# Nanobody substitutions against an MmcQ/YjbR family protein

Target, an MmcQ/YjbR family DNA-binding protein from Hyphomicrobiales: MTPEDVRRIALELPAATEKSHFGKPDFRVRDRVFATLPEDGNAVVKLTRDQQEMMCAAEPAVFRPVDGGWGKQGWTLVMLAVADEKTLRSVLVTVWRNTAPATLRKAFDLAGGGNRIDVGQRN

Starting nanobody: QVQLVESGGGLVQPGGSLRLSCAASGFTLSDYDMGWFRQDPGKEREFVAALAWFGDDAAYADSVKGRFTISRDNAKNTLYLQMNNPKPEDTAVYYCARGTVYGFLYSASTVAYWGQGTQVTVSS

Folding the sequences together gives this model.
């Protein structure tokens, strides 16, 4: 996958927006960041600690904690060169759900499975 | 011109509190990762806390987590470190730091600009 694939998938999510920060995109829902695109051609996503531990253990070639205290907060590097589209979509929906207000998640689920992204999960 | 000016350092008793300020000029503080580092004499500067440019997330060194809080005031272009329940081990020169635009601020190697430093002394 590529940074452009991240942009495409992230902006399909309900109320997702992009801000540019010195040419570096970040993706937000209600102005809260759930993913960023650093210069190195990878993505960084905000997982919960439990999600990070599980995903890094299951797919260590794809997911790695960010260095230092940021990794301890759940920020996780996504190795785009080896990630497939299914994995990337799944993690982007996961971190969007972690960040989106409960009312927005509920509205998404009440609108039914007709939304652009369907991970088979209900809130 | 980029300037970082620390203030609020001084002598504090264990269990007290102290608030450090860093007035930024020459740039918009909310465009960068901002942080605090500290240095004991003869040692390397160590990471204390950082705030992401989007302002929602902070990272802390394990030694200060739960006691120190980083924050900012975008209207004043000022970064803060609230130091609650300081210990003698927190005695150091504290530096305000601005990160690069290329990644998270987490170590001295990721600092683009340093302040002059302010002394904090925790004593009986």
């Amino acid at each position: 996958m590529t940074p452009e694939d991240v942009r495409r998938i992230a902006l399909e999510l309900p109320a997702a927006t992009e801000k540019s920060h010195f040419g570096k995109p970040d993706f937000r829902v209600r102005d809260r960041v759930f993913a960023t695109l650093p210069e190195d051609g990878n993505a960084v996503v905000k997982l919960t600690r439990d999600q990070q531990e599980m995903m890094c253990a299951a797919e260590p070639a794809v997911f790695r904690p960010v260095d230092g205290g940021w990794g301890k907060q759940g920020w996780t590097l996504v190795m785009l060169a080896v990630a497939d589209e299914k994995t990337l979509r799944s993690v982007l929906v996961t971190v969007w759900r972690n960040t989106a207000p409960a009312t927005l998640r509920k509205a998404f689920d009440l609108a039914g499975g007709g939304n652009r992204i369907d991970v088979g999960q209900r809130n | 011109q980029v300037q970082l000016v620390e203030s609020g350092g001084g002598l504090v008793q264990p269990g007290g509190s102290l608030r450090l300020s860093c007035a930024a000029s020459g740039f918009t503080l909310s465009d960068y990762d901002m942080g605090w580092f500290r240095q004991d004499p003869g040692k390397e500067r160590e990471f204390v806390a950082a705030l992401a440019w989007f302002g929602d997330d902070a990272a802390y060194a394990d030694s200060v987590k739960g006691r120190f809080t980083i924050s900012r005031d975008n209207a004043k272009n000022t970064l803060y470190l609230q130091m609650n329940n300081p210990k003698p081990e927190d005695t150091a020169v504290y530096y305000c730091a601005r990160g690069t635009v290329y990644g998270f601020l987490y170590s001295a190697s990721t600092v683009a600009y340093w302040g002059q430093g302010t002394q904090v002394t925790v004593s009986s």

The site includes the target's aromatic His21, Phe22, Trp70 and Trp75, nonpolar Val33, Val44 and Val66, and charged Asp26, Glu39 and Lys46. All three binding loops of the nanobody (CDR1 to CDR3) face it. Numbering runs sequentially along each chain, without an antibody scheme. All structures and outcomes here are computer predictions, not assay measurements.

Each mutant is built on the baseline, the best design so far, and compared with it. Substitutions always belong to the binder.

Mutant 1. What does p.Asp56Tyr/p.Ala59Leu do in CDR2? Prediction: It ranks far higher and becomes the baseline. Asp56 only grazes the target, whereas tyrosine rests against target Arg32 and hydrogen-bonds to the Val33 backbone. Leu59 covers target Gly69 and Trp70 as alanine does, but with more nonpolar surface. Either substitution could account for the gain.

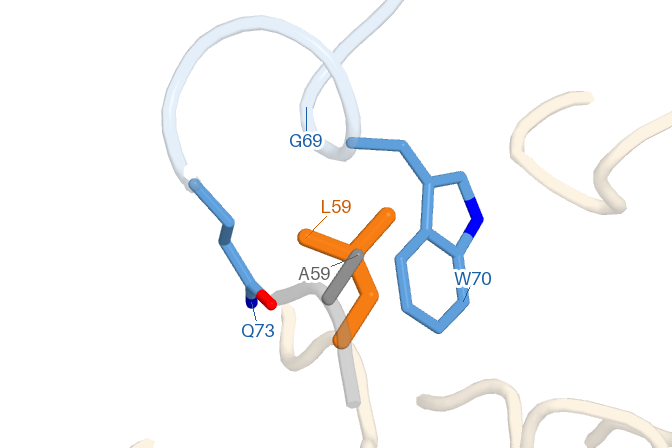
Position 59 in p.Ala59Leu, with the old side chain gray, the new one orange, and target Gly69, Trp70 and Gln73 blue. Only one of the repeated predictions is pictured each time, with dashes for its possible hydrogen bonds; the text counts only contacts that most of the models share.

Mutant 2. How does p.Ala50Tyr/p.Tyr56Gln fare in the same loop? Prediction: Computed binding goes down. Tyr50, like alanine, hardly reaches target Trp70, and Gln56 preserves tyrosine's contacts. Binder Leu105 loses its backbone hydrogen bond to target Trp70, but other contacts form, leaving the cause unclear.

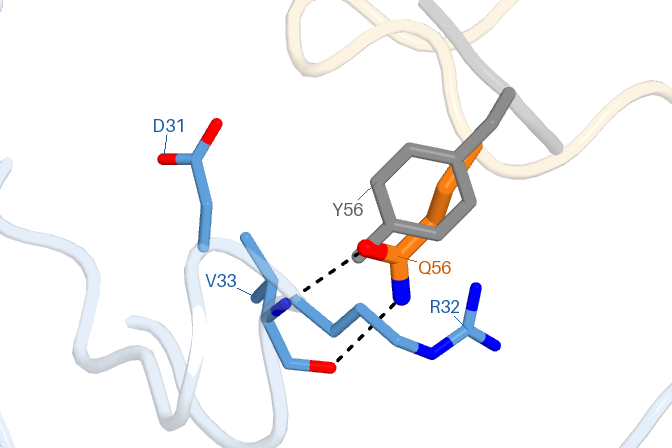
The p.Tyr56Gln substitution beside target Asp31, Arg32 and Val33.

Mutant 3. What follows from p.Gly103Arg/p.Tyr106Ser in CDR3? Prediction: The mutant ranks far lower, with no reliable placement on the target. Serine gives up the ring lying against target Asp67, Gly68 and Trp70. Arginine adds bulk and positive charge near target Lys24, which may also hurt.

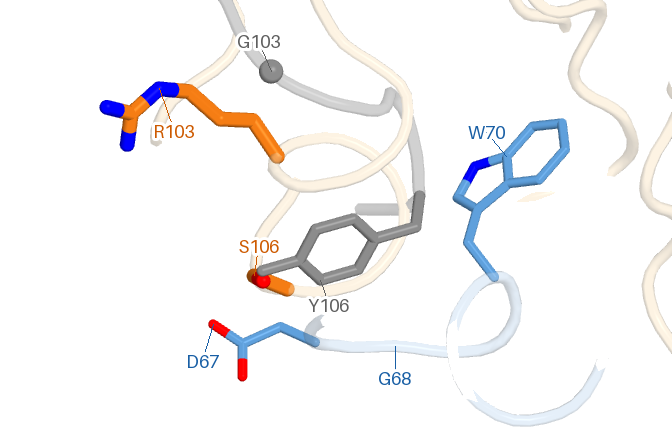
The p.Gly103Arg/p.Tyr106Ser mutant laid onto the baseline pose, near target Asp67, Gly68 and Trp70.

Mutant 4. How does p.Ala52Leu/p.Tyr102Asn compare? Prediction: It is a better predicted binder, and both substitutions carry forward. Ala52 touches only target Trp70, while leucine also reaches Trp75, plausibly filling nonpolar space by the two rings. In place of tyrosine's packing against target Glu39, Asn102 hydrogen-bonds to that residue's backbone and touches Pro38.

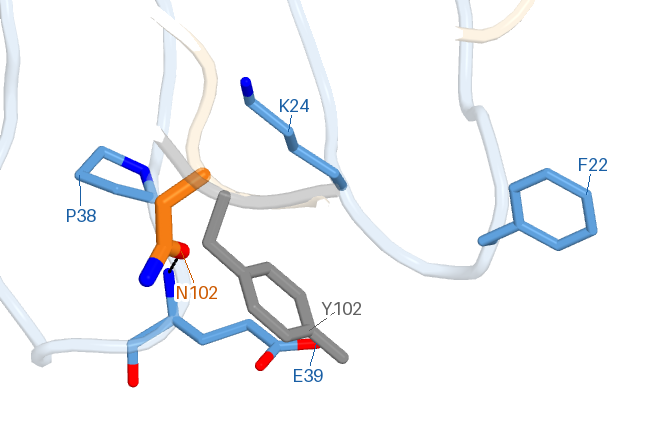
The p.Tyr102Asn substitution near target Lys24, Pro38 and Glu39.

Mutant 5. What is the effect of p.Trp53Leu/p.Gly103Asn? Prediction: It is computed to be highly unfavorable, and the docking becomes uncertain. Trp53 lies against target Asp26 and Thr36 and hydrogen-bonds to Asp26, a bond leucine's side chain cannot make. Glycine's flexibility may matter too, since both mutants replacing Gly103 lack a dependable pose.

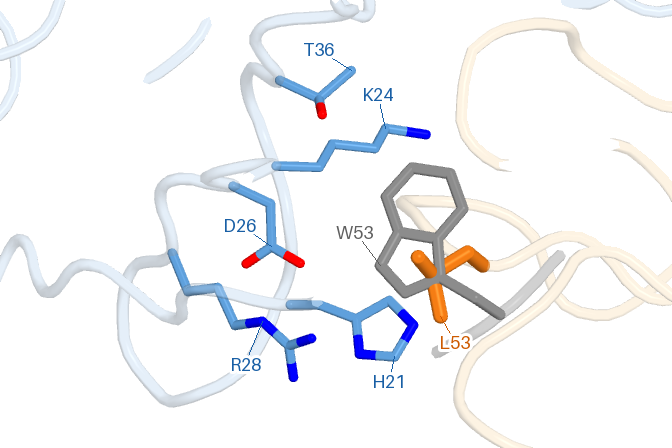
The p.Trp53Leu substitution laid onto the baseline pose, near target His21, Asp26 and Thr36.

Mutant 6. Where does p.Phe54Leu/p.Leu59Met rank? Prediction: Far lower. Phe54 touches target Val33 and Trp75, but leucine reaches only Val33. Met59 retains leucine's contacts and adds target Gln73, although binder Ala58 loses its backbone hydrogen bond there. The missing aromatic contact is a plausible cause.

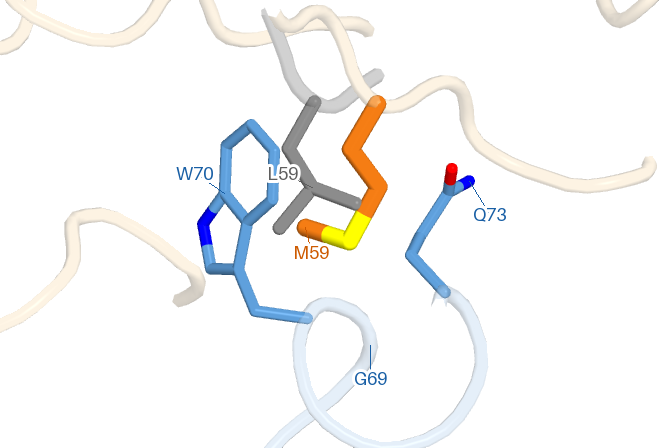
The p.Leu59Met substitution beside target Gly69, Trp70 and Gln73.

Mutant 7. What happens with p.Asp31Ser/p.Leu59Thr? Prediction: Computed binding goes down sharply. In CDR1, Ser31 still touches target Phe22 but loses aspartate's hydrogen bond and packing with His21. The shorter, more polar Thr59 keeps target Trp70 but leaves Gly69, so two parts of the interface thin at once.

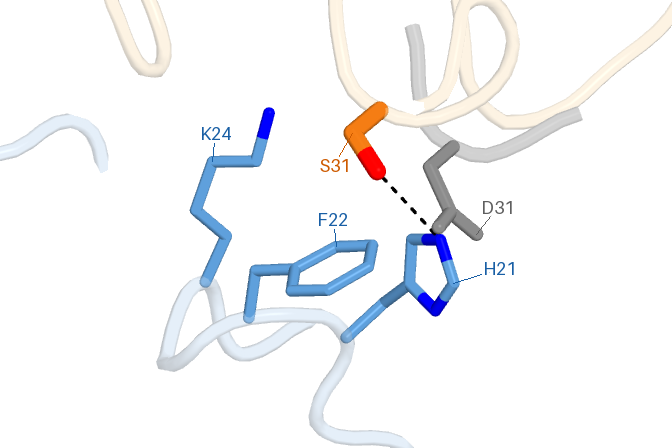
The p.Asp31Ser substitution near target His21, Phe22 and Lys24.

Mutant 8. How does p.Tyr32Phe/p.Val101Pro/p.Tyr106Gln perform? Prediction: It ranks higher and is the new baseline. Phe32 meets target Phe22 just as tyrosine does. Pro101 trades valine's contact with target Glu39 for Phe22 and Lys24, and may stiffen CDR3. Where tyrosine only packs, Gln106 hydrogen-bonds to the target backbone at Asp67 and Gly69, while touching Gly68 and Trp70. An amide suits such exposed backbone, though the three effects cannot be separated.

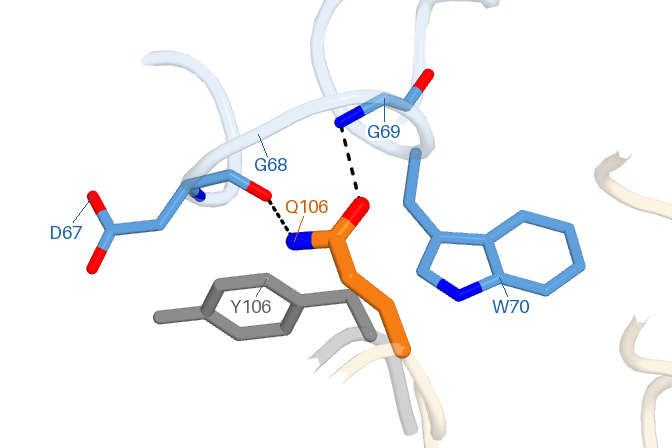
The p.Tyr106Gln substitution along target Asp67, Gly68, Gly69 and Trp70.

Mutant 9. What does p.Asp31Leu/p.Leu52Trp do? Prediction: It makes a much poorer predicted binder. Leu31 leaves target Phe22, and its backbone bonds to His21. Trp52 adds target Val33 and Thr36 to leucine's contacts, but binder Trp53 loses its hydrogen bond to target His21. The larger ring may displace its neighbors.

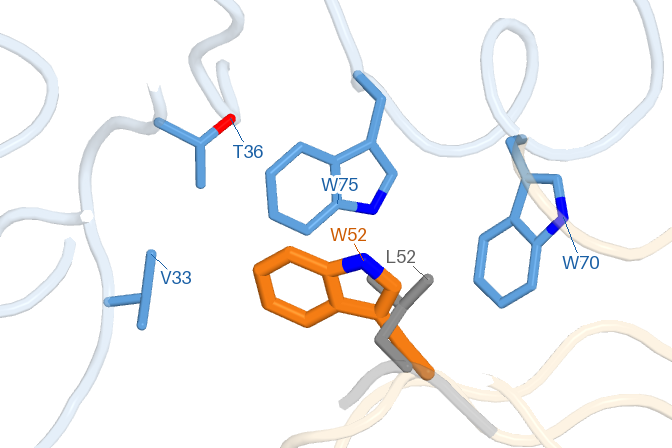
The p.Leu52Trp substitution among target Val33, Thr36, Trp70 and Trp75.

Mutant 10. Which way does p.Tyr56Gly/p.Asp57Met move computed binding? Prediction: Steeply down. Gly56 holds neither of tyrosine's target partners, Arg32 and Val33. Met57 touches target Lys46 but, being uncharged, cannot replace aspartate's salt bridge. CDR2 thus loses two likely anchors.

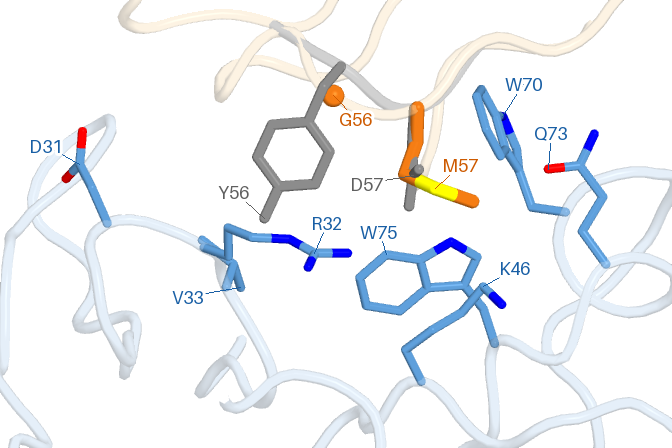
The p.Tyr56Gly/p.Asp57Met pair near target Arg32, Val33 and Lys46.

Mutant 11. How does p.Ala50Pro/p.Leu59Ser fare? Prediction: It ranks much lower, and no convincing complex emerges. Serine removes leucine's nonpolar cover from target Gly69 and Trp70. Ala50 has little target contact to lose, but proline could distort the binder's strand there.

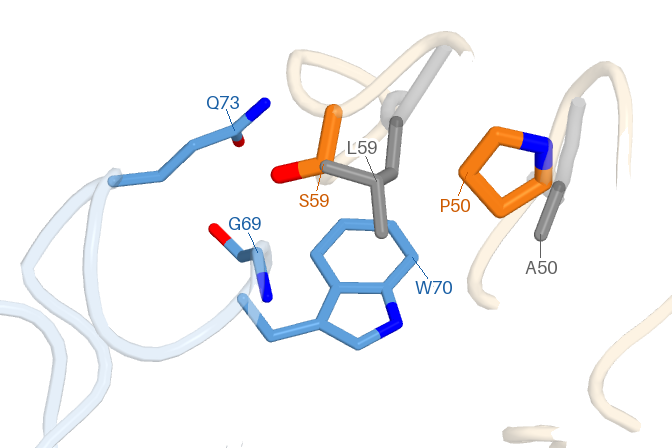
The p.Ala50Pro/p.Leu59Ser mutant laid onto the baseline pose, near target Gly69, Trp70 and Gln73.

Mutant 12. What comes of p.Leu59Ala/p.Gln106Tyr, which restores two starting residues? Prediction: The pair is computed to be strongly unfavorable. Ala59 keeps target Trp70 but loses Gly69. Tyr106 hydrogen-bonds to target Asp67, yet lacks glutamine's bond to the Gly69 backbone and its Trp70 contact. This supports the value of Leu59, Gln106 or both.

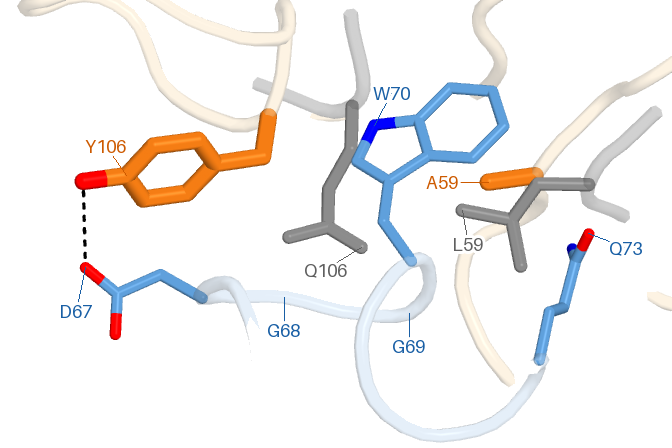
The p.Leu59Ala/p.Gln106Tyr pair beside target Asp67, Gly68, Gly69 and Trp70.

Mutant 13. What does p.Pro101Leu/p.Asn102Tyr do in CDR3? Prediction: Computed binding goes down greatly. Neither new residue stays in touch with the target, so proline's hold on target Phe22 and Lys24 and asparagine's on Pro38 and Glu39 vanish. Tyr102 makes contact in earlier designs, suggesting that its fit depends on its neighbors.

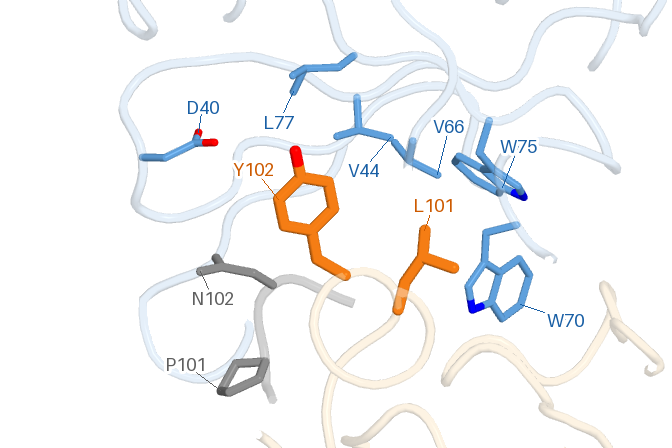
The p.Pro101Leu/p.Asn102Tyr pair, with the old binder laid onto the new pose, near target Val44, Val66, Trp70 and Trp75.

Mutant 14. How does p.Asn102Gly/p.Leu105Val compare? Prediction: It ranks lower. Gly102 loses the target Pro38 contact and the hydrogen bond to the Glu39 backbone. Val105 keeps leucine's bond to target Trp70, which uses the binder's backbone, so position 102 is the likelier cause.

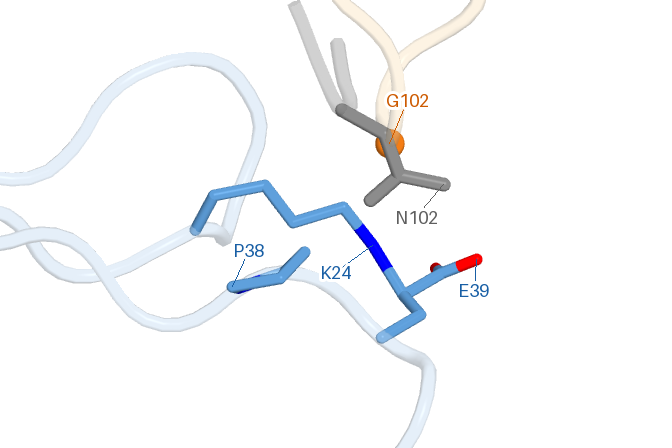
The p.Asn102Gly substitution near target Lys24, Pro38 and Glu39.

Mutant 15. What is the effect of p.Ala58Ile/p.Phe104Ile? Prediction: The mutant is a far poorer predicted binder. Ile58 preserves alanine's backbone hydrogen bond to target Gln73. Phe104 nestles among target Thr36, Val44, Val66, Trp70 and Trp75, while isoleucine reaches only Trp70. This largely nonpolar pocket appears to need the broad ring.

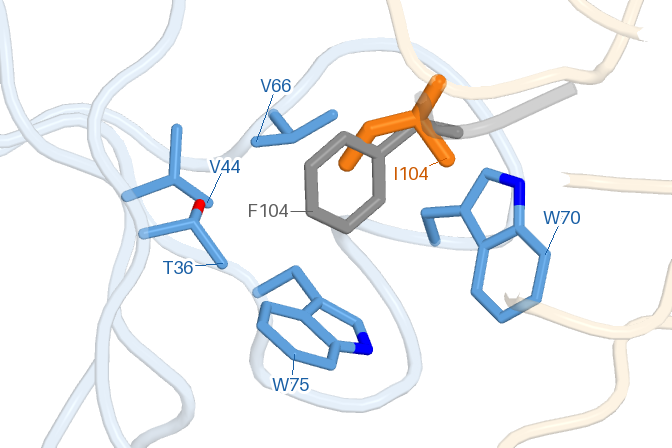
The p.Phe104Ile substitution among target Thr36, Val44, Val66, Trp70 and Trp75.

Mutant 16. Where does p.Asp31Tyr/p.Phe54Trp rank? Prediction: About level with the baseline, which stays. Tyr31 adds target His21 to aspartate's Phe22 contact, and Trp54 adds target Thr36 to phenylalanine's Val33 and Trp75. Small losses at binder Pro101 and Asn102 may offset these gains.

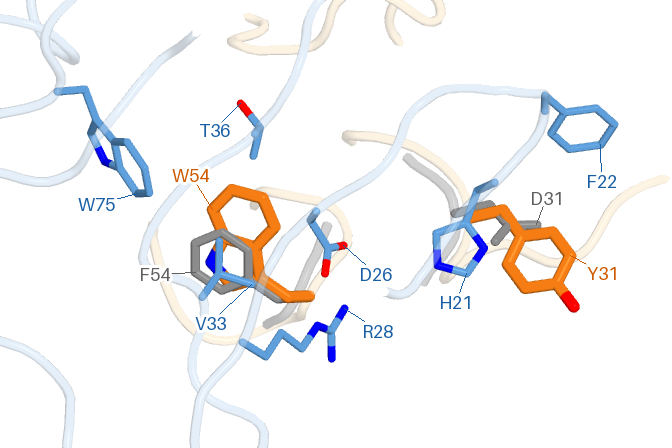
The p.Asp31Tyr/p.Phe54Trp pair near target His21, Phe22, Val33, Thr36 and Trp75.

Mutant 17. What follows from p.Asp57Phe/p.Leu59Asp/p.Leu105Lys? Prediction: It is computed to be very unfavorable, with no trustworthy pose. Phe57 cannot form the salt bridge to target Lys46. Asp59 and Lys105 both replace leucines near target Trp70 with charges, which that nonpolar ring may tolerate poorly.

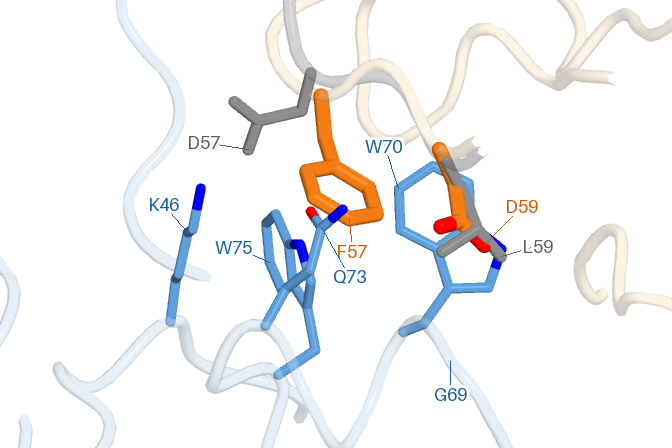
The p.Asp57Phe/p.Leu59Asp substitutions laid onto the baseline pose, near target Lys46, Gly69 and Trp70.

Mutant 18. How does p.Asp57Glu/p.Leu59Phe perform? Prediction: Computed binding goes down. Glu57 keeps the salt bridge to target Lys46 and adds a hydrogen bond to Trp75, while Phe59 retains leucine's contacts. The larger residues may shift CDR2, since binder Trp53 and Ala58 lose hydrogen bonds to target His21 and Gln73, respectively.

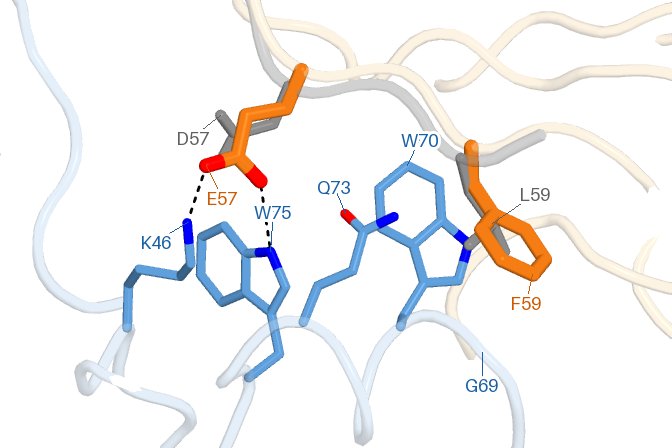
The p.Asp57Glu/p.Leu59Phe pair near target Lys46, Gly69, Trp70 and Trp75.

The best design is mutant 8, which also carries the substitutions of mutants 1 and 4. It ranks far higher than the start and has a confidently predicted interface.

Final nanobody: QVQLVESGGGLVQPGGSLRLSCAASGFTLSDFDMGWFRQDPGKEREFVAALLWFGYDALYADSVKGRFTISRDNAKNTLYLQMNNPKPEDTAVYYCARGTPNGFLQSASTVAYWGQGTQVTVSS

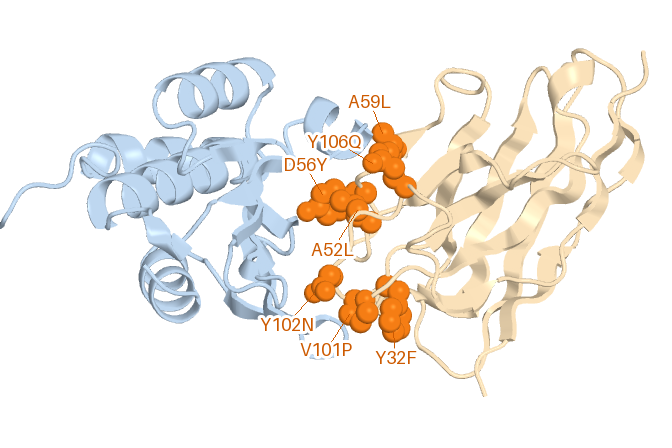
The final complex, with the target pale blue, the binder pale orange and the side chains changed from the start as orange spheres.

The predictions favor a nonpolar core around target Trp70 and Trp75: binder Phe104 in the pocket, leucines at 52 and 59, and an aromatic ring at 54. At the other aromatic patch, binder Phe32 and Pro101 meet target Phe22, while Trp53 hydrogen-bonds to target His21 and Asp26.

Around this core they favor binder Asp57 paired with target Lys46, and binder Tyr56, Asn102 and Gln106 bonding to the target's backbone. They argue against shrinking the core aromatics, putting small or polar residues at 59, removing the charge at 57 and replacing Gly103. Extra bulk at 50, 52 or 59 also accompanies lower rankings, even when contacts are added. Because every mutant combines substitutions, each single-position preference remains an inference.